# Mutating a minibinder against the sulfurtransferase TusD

A helical phenylalanine, flanked by alanines and the hydrophobic side chains of nearby strands, marks the binding site on the sulfurtransferase TusD from *Planctobacterium marinum*. A 65-residue minibinder directed at this site was the starting design.

Target sequence: MDMKTFLLLVTSSPTASANCWSALAFANAAAKEHNVIVFFYGEGIHNANSFMQPPGDELNHYKAWQQLADSHRVKLLVCATAAIKRGVITLDDAEIAHAFNLKAPFEAGGLAEFSQLTQTSDHLIQF

Starting binder sequence: MSKKERIKKLKREVKEFKEKNGLPRLKAAIEALKDLKDEDAILALLSGMMNMNMEEAERRRRARQ

Modelled complex:
């Protein structure tokens, strides 16, 4: 089995679409045999919000991605400018002390990095 | 229904939807199947593509109302 790299572009909102659940399920299964890189953009940025508190009978997409990155070969990247625009902010970018919600294992990155990843990855799949 | 039977059924449905609608992301997903042997990964990908197709169809119906 040849190890491949799957780049997942996640642009769907975790609160408005089942597409994020699909992305998570795929990443979890594919990571058993392949490298998975997830790039959150657009409304998909909200998957990286550590303040997410869904009702107890709904999946917490933030925690699910966090657990996947901790236990599998999955790298989580977040477009920095798209995140700031949507209130998903690192400690370094916070204008108010202690008002940040973008942290490890999610890493801030840019569209230039995404473009490079599309050239070096074996597959690009959008969710 | 077994995983293999579900995979076979979903492959037909994704192909039919692609032929009707020509969505570029379905083409990329079909190409990715060539590198997947894990049935759970295949099911997740195919099921996700069909879910996105169903959401698109629902948006089109609501927009006409």
């Amino acid at each position: 089995m040849d190890m491949k790299t799957f780049l997942l572009l996640v642009t769907s909102s975790p609160t408005a679409s089942a597409n994020c659940w699909s992305a998570l399920a795929f990443a979890n299964a594919a990571a058993k045999e392949h490298n998975v890189i997830v790039f959150f953009y657009g409304e998909g940025i909200h998957n990286a919000n550590s303040f997410m508190q869904p009702p107890g009978d709904e999946l917490n997409h933030y925690k699910a991605w966090q657990q996947l990155a901790d236990s599998h070969r999955v790298k989580l990247l977040v477009c920095a400018t798209a995140a700031i625009k949507r209130g998903v902010i690192t400690l370094d970018d916070a204008e108010i002390a202690h008002a940040f919600n973008l942290k490890a294992p999610f890493e801030a990155g840019g569209l230039a990095e995404f473009s490079q990843l599309t050239q070096t990855s074996d597959h690009l799949i959008q969710f | 229904m077994s995983k293999k039977e579900r995979i076979k059924k979903l492959k037909r449905e994704v192909k039919e939807f692609k032929e009707k609608n020509g969505l570029p992301r379905l083409k990329a997903a079909i190409e990715a199947l060539k590198d997947l042997k894990d049935e759970d990964a295949i099911l997740a990908l195919l099921s996700g593509m069909m879910n996105m197709n169903m959401e698109e169809a629902e948006r089109r119906r609501r927009a006409r109302q």

All structures and binding effects described here were computed, not measured. Every mutation was made in the binder, and each mutant was compared with its parent, the best design up to that point.

## 1. Positions 35 and 40

Aspartate 35 to valine was combined with aspartate 40 to leucine. Asp35 had packed against target Lys4 and His123 and hydrogen-bonded to His123 and, through backbone, His34; Asp40 had formed a salt bridge with target Lys32. The mutant was predicted to bind far worse. No reliable pose emerged, possibly because both polar anchors were removed.

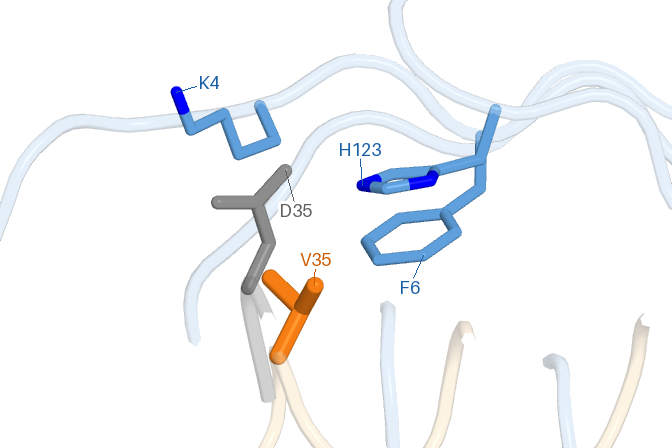
Aspartate 35 to valine near target Lys4, Phe6 and His123, with the old side chain gray, the new one orange and target residues blue. Dashes in these pictures mark polar contacts in a single prediction; a bond that most other predictions lack is treated as absent in the text.

## 2. Positions 41 and 49

Alanine 41 to leucine accompanied methionine 49 to phenylalanine. In the third helix, Ala41 had rested on target Phe26 and Ala29, and Met49 on Phe127. The computed verdict was strongly destabilizing for binding. The complex could not be modelled confidently, and either larger side chain might have crowded the interface.

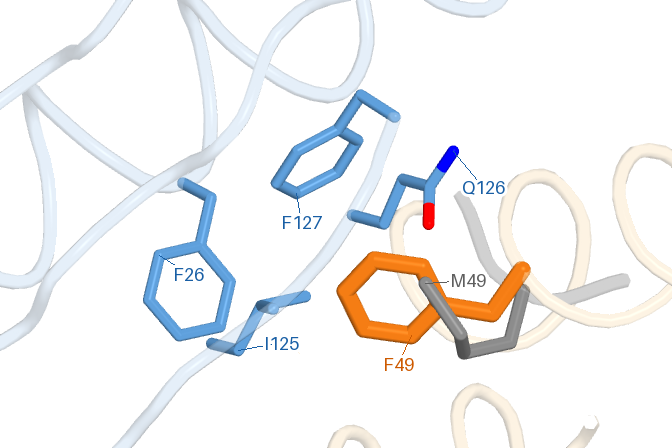
Methionine 49 to phenylalanine near target Phe26, Ile125 and Phe127.

## 3. Position 45

Leucine 45 to isoleucine altered a contact with target Phe26 and Ile125. Carrying it, the binder was predicted to interact far more weakly than the parent. Its placement became uncertain, suggesting that shape mattered here as well as hydrophobicity: isoleucine branches closer to the backbone.

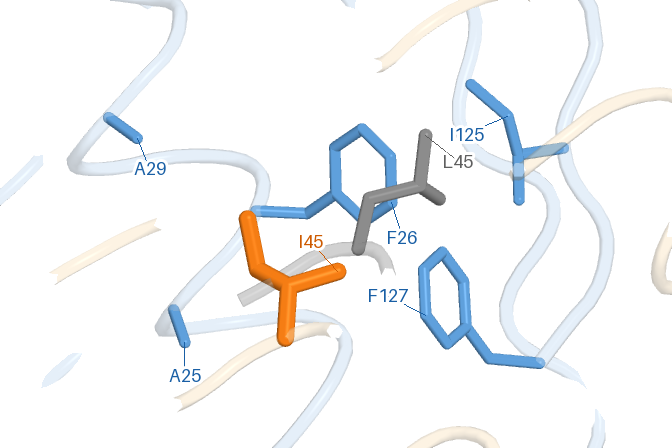
Leucine 45 to isoleucine near target Phe26, Ala29 and Ile125.

## 4. Position 55

Glutamate 55 to proline replaced a helical residue hydrogen-bonded to target Ser17 and Asn19. Predicted recognition of the target was about equal to the parent's. Proline made no stable contact, and binder Lys37 left target Met1, so these interactions appeared dispensable. The parent was retained.

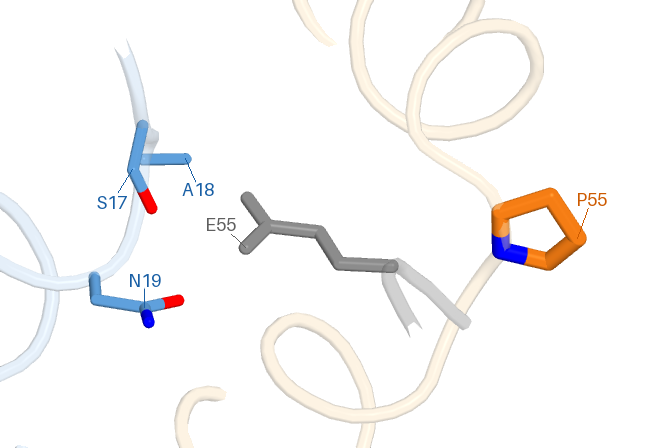
Glutamate 55 to proline near target Ser17, Ala18 and Asn19.

## 5. Position 38

Aspartate 38 to tryptophan changed a loop residue that had formed a salt bridge with target Lys32. Predicted affinity was greatly reduced. No dependable pose was found, perhaps because the bulky, neutral ring could not replace a small carboxylate.

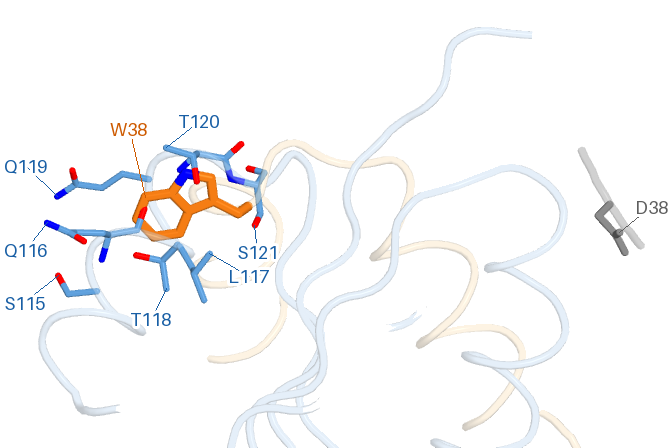
Aspartate 38 to tryptophan, overlaid on the parent's pose, with target Ser115 through Ser121.

## 6. Position 38

Aspartate 38 to glutamine put a neutral amide in place of the same partner of target Lys32. The modelled interface bound far worse. The pose was again unresolved, so polarity alone seemed insufficient.

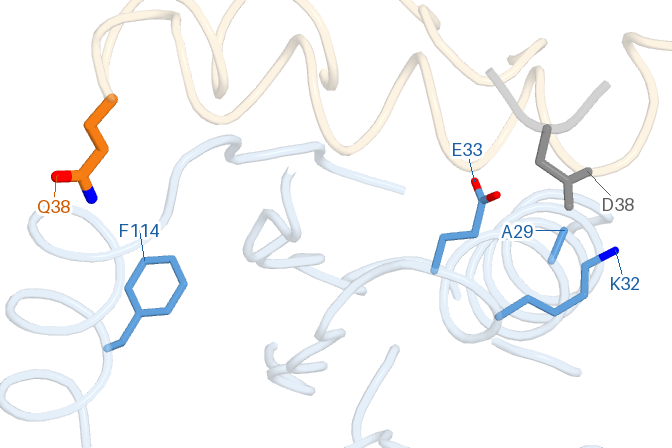
Aspartate 38 to glutamine, overlaid on the parent's pose, near target Ala29, Lys32 and Glu33.

## 7. Position 38

Aspartate 38 to glutamate lengthened the acid facing target Lys32 by one methylene. This change was computed to destabilize binding severely. No convincing pose remained although the charge was preserved, implying that the loop depended on aspartate's particular geometry.

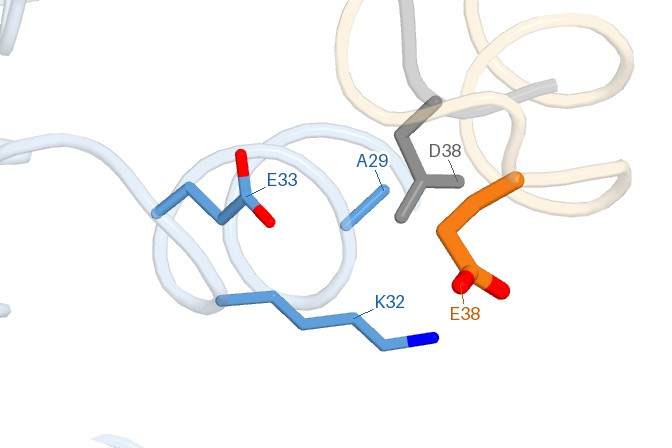
Aspartate 38 to glutamate near target Ala29, Lys32 and Glu33.

## 8. Position 37

Lysine 37 to isoleucine changed a loop residue lying against target Met1. The predicted interaction was much weaker than the parent's. The binder lacked a reliable placement; a branched hydrophobic residue may have suited this loop poorly.

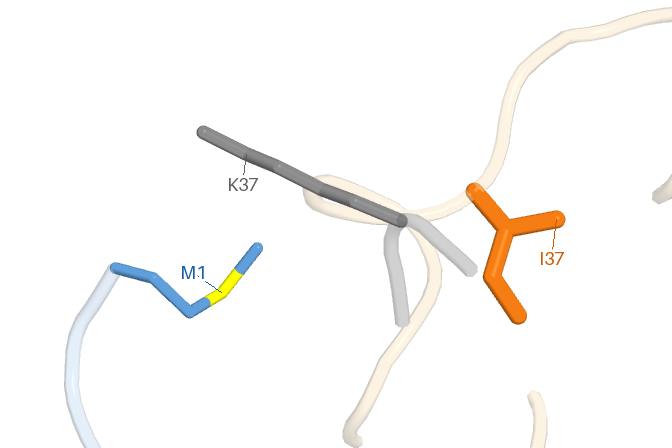
Lysine 37 to isoleucine, overlaid on the parent's pose, near target Met1.

## 9. Positions 36 and 49

Leucine 36 to phenylalanine was paired with methionine 49 to isoleucine. Leu36 had reached from the loop to target Phe6 and Phe26, while Met49 had touched Phe127. Modelled recognition was far poorer. With no trustworthy pose, crowding among the aromatic rings was plausible, but neither mutation could be singled out.

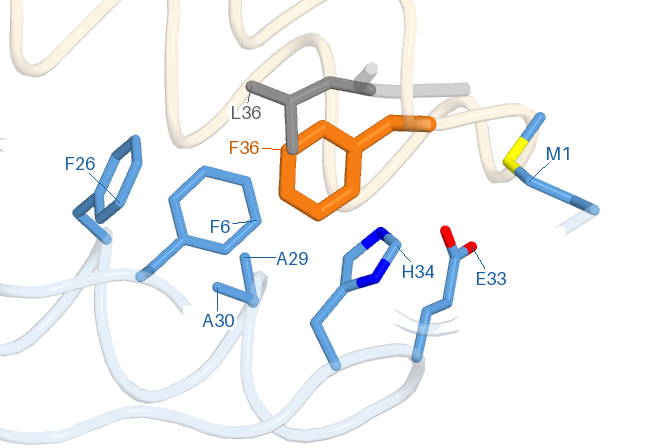
Leucine 36 to phenylalanine near target Phe6, Phe26, Ala30 and His34.

## 10. Positions 41 and 48

Alanine 41 to leucine was combined with glycine 48 to lysine. Ala41 had packed on target Phe26 and Ala29, and Gly48 had only grazed Ser22. Expected affinity fell sharply. As in mutant 2, which shared Leu41, no confident complex formed. This suggested limited room at position 41, although that mutation was never tested alone.

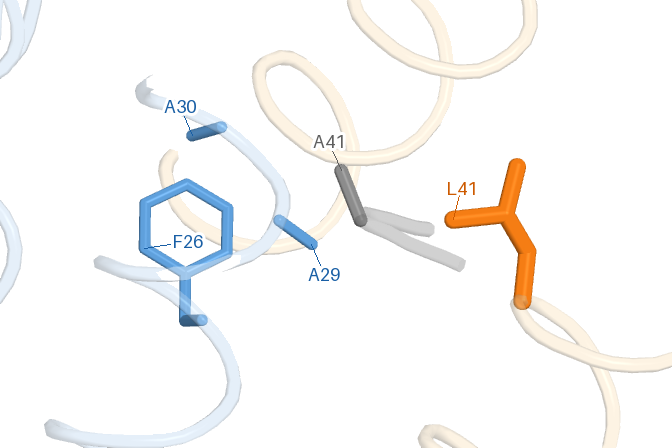
Alanine 41 to leucine, overlaid on the parent's pose, near target Phe26, Ala29 and Ala30.

## 11. Position 52

Methionine 52 to glutamine replaced a side chain packed against target Asn19 and Phe127. The mutant was predicted to bind better. Gln52 hydrogen-bonded to the backbone of target Gln126, while binder Met49 lost contact with Phe127. Satisfying a backbone group on the target's strand apparently outweighed the lost packing. This mutant became the parent.

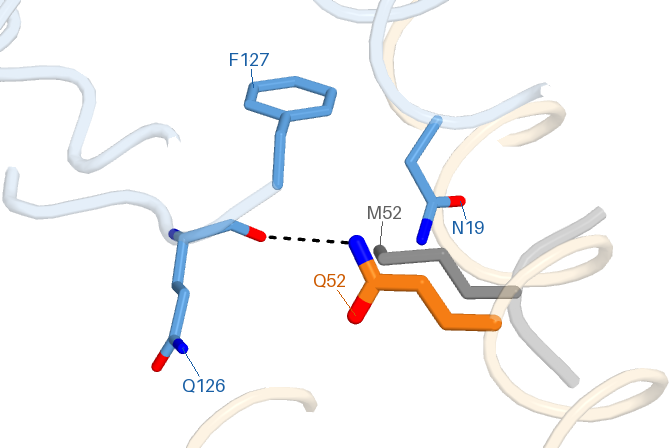
Methionine 52 to glutamine near target Asn19, Gln126 and Phe127.

## 12. Positions 26 and 37

Leucine 26 to asparagine accompanied lysine 37 to serine. Both lay in binder loops, where Leu26 had made no lasting target contact and Lys37 had touched Met1. The pair was computed to stabilize binding. Ser37 hydrogen-bonded to target Glu33, binder Ala32 gained packing on Ile125, and Asn26 remained out of contact. A small polar residue may have suited position 37 better than isoleucine had, but the two mutations' effects were not separated. Both were carried forward.

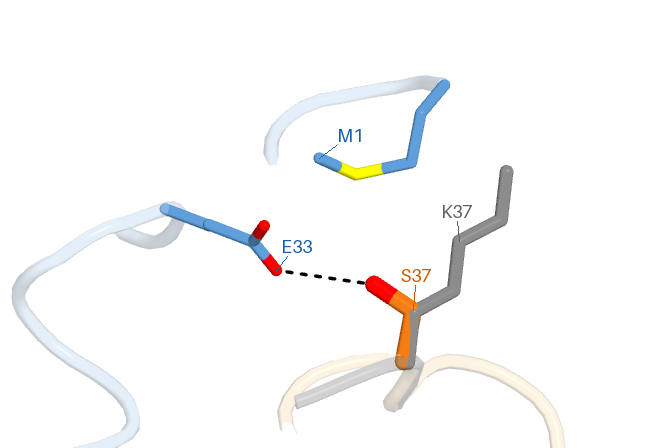
Lysine 37 to serine near target Met1 and Glu33.

## 13. Positions 35 and 51

Aspartate 35 to glutamine was paired with asparagine 51 to alanine. Asp35, in the second helix, had engaged target Lys4, His34 and His123; Asn51 had hydrogen-bonded to Asn19. The modelled interaction was far weaker than the parent's. Gln35 kept only packing on His123, and Ala51 scarcely reached Asn19. Lost hydrogen bonds at either position, or both, probably accounted for the decline.

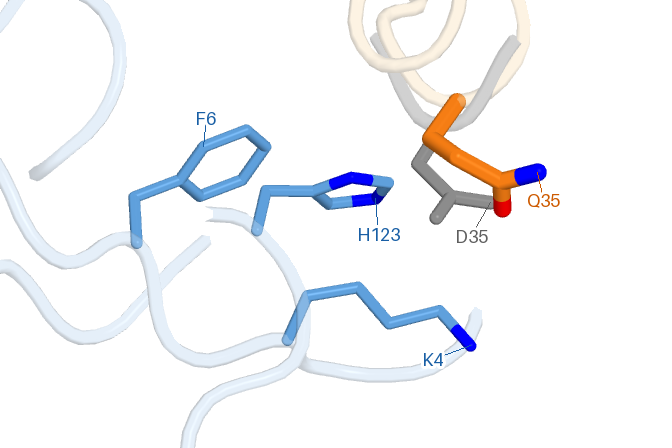
Aspartate 35 to glutamine near target Lys4, Phe6 and His123.

## 14. Position 40

Aspartate 40 to arginine reversed the charge of a residue that, in this parent, only brushed target Ala29 and Lys32. Predicted recognition was poorer. Arg40 brought positive charge close to Lys32, and repulsion probably shifted the binder. Its Ala41 lost packing on target Ala29 and Ala30, and its Ala32 on Ile125, although Gly48 gained a backbone hydrogen bond to Ser22.

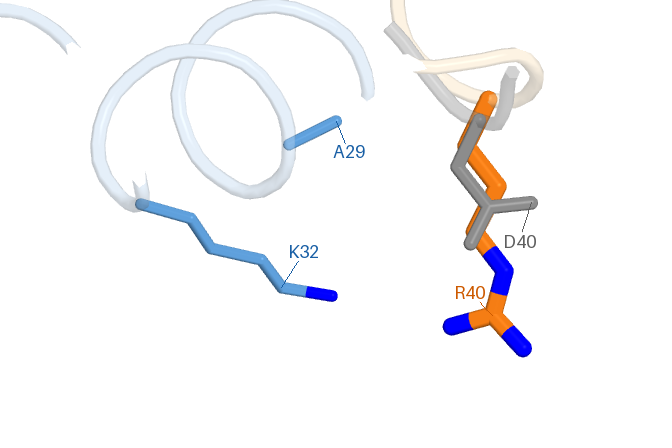
Aspartate 40 to arginine near target Ala29 and Lys32.

## 15. Position 53

Asparagine 53 to tyrosine changed a third-helix residue with no persistent target contact. Predicted affinity improved. Tyr53 made no steady contact either, but binder Asp40 regained its salt bridge with target Lys32. Any effect was presumably indirect, as local contacts did not explain it. This mutant became the parent.

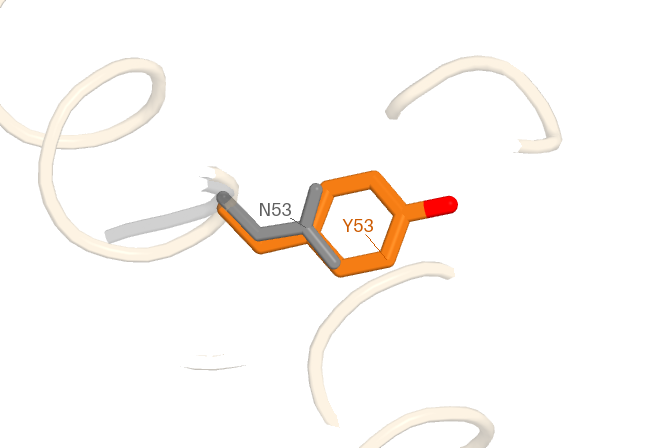
Asparagine 53 to tyrosine, with no target residue close enough to be drawn.

## 16. Position 38

Aspartate 38 to tyrosine put an aromatic ring in place of the loop's salt bridge to target Lys32. The mutant was predicted to bind far worse. Like the other replacements here, it gave no reliable pose, reinforcing the apparent need for a short acid.

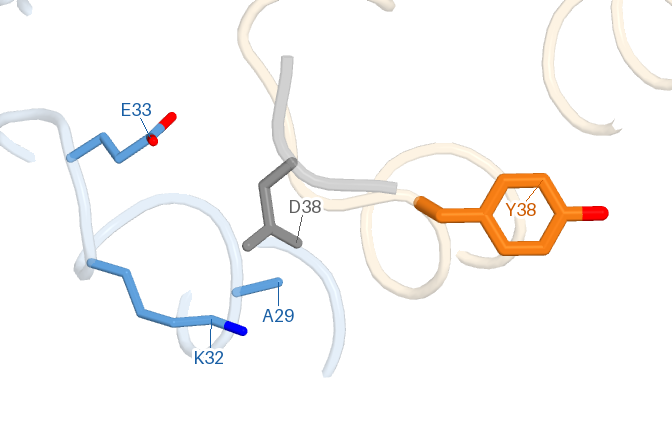
Aspartate 38 to tyrosine, overlaid on the parent's pose, near target Ala29, Lys32 and Glu33.

## 17. Position 40

Aspartate 40 to glutamate extended the other acid paired with target Lys32. The computed effect on binding was roughly neutral. Glu40 lost the salt bridge and only skimmed target Ala29, suggesting that avoiding repulsion mattered more here than the bridge itself. The parent was kept.

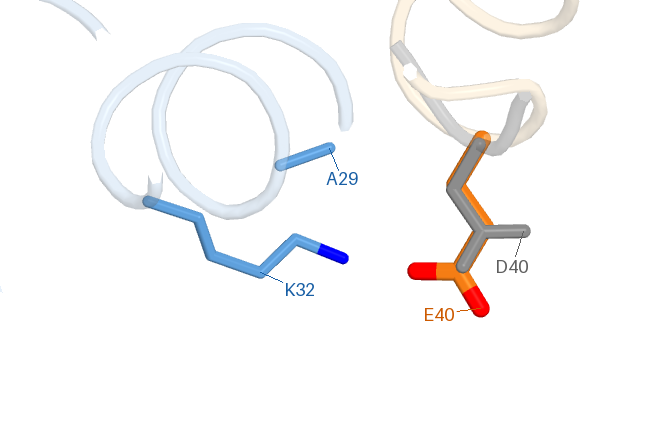
Aspartate 40 to glutamate near target Ala29 and Lys32.

## 18. Position 45

Leucine 45 to glutamate introduced charge where the binder had packed on target Phe26 and Ile125. The predicted interaction was far weaker than the parent's. No credible pose remained, probably because a carboxylate, like isoleucine, could not reproduce leucine's fit against this nonpolar patch.

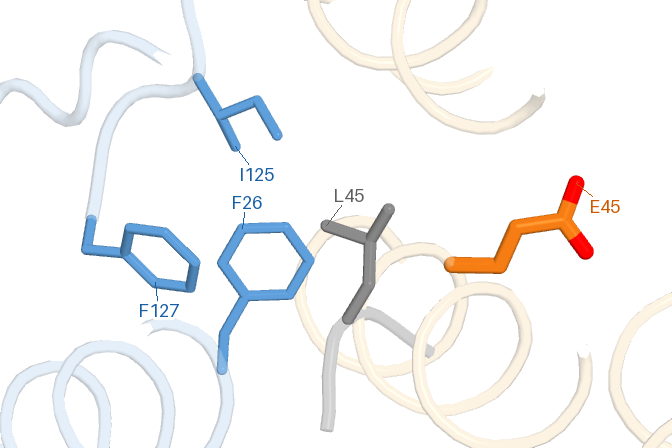
Leucine 45 to glutamate, overlaid on the parent's pose, near target Phe26, Ile125 and Phe127.

## Final design and preferences of the site

Mutant 15 was the best design, combining leucine 26 to asparagine, lysine 37 to serine, methionine 52 to glutamine and asparagine 53 to tyrosine. Its interface was modelled confidently, and it was predicted to bind far better than the starting design.

Final binder sequence: MSKKERIKKLKREVKEFKEKNGLPRNKAAIEALKDLSDEDAILALLSGMMNQYMEEAERRRRARQ

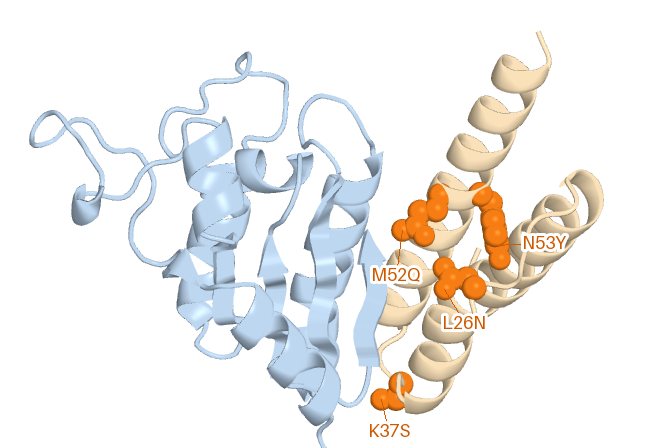
The final complex, with the target pale blue, the binder pale orange and side chains differing from the start as orange spheres.

The predictions favored a closely fitted hydrophobic core, with binder Leu36, Ala41, Ala44 and Leu45 around target Phe26 and binder Ala32 on His123 and Ile125. The evidence was clearest for Leu45; positions 36 and 41 changed only in double mutants, and 32 and 44 were untested.

Around this core, they favored Asp38 and an acid at position 40 near target Lys32, and Gln52 against the Gln126 backbone. With less certainty, they supported Asp35 at target His123, Ser37 at Glu33 and Asn51 at Asn19. Binder Tyr53 helped without touching the target, whereas Glu55 was replaceable. The predictions argued against replacing Asp38, putting isoleucine at 37, placing positive charge at 40, introducing charge or beta-branching at 45 and, more tentatively, enlarging residues 36 and 41.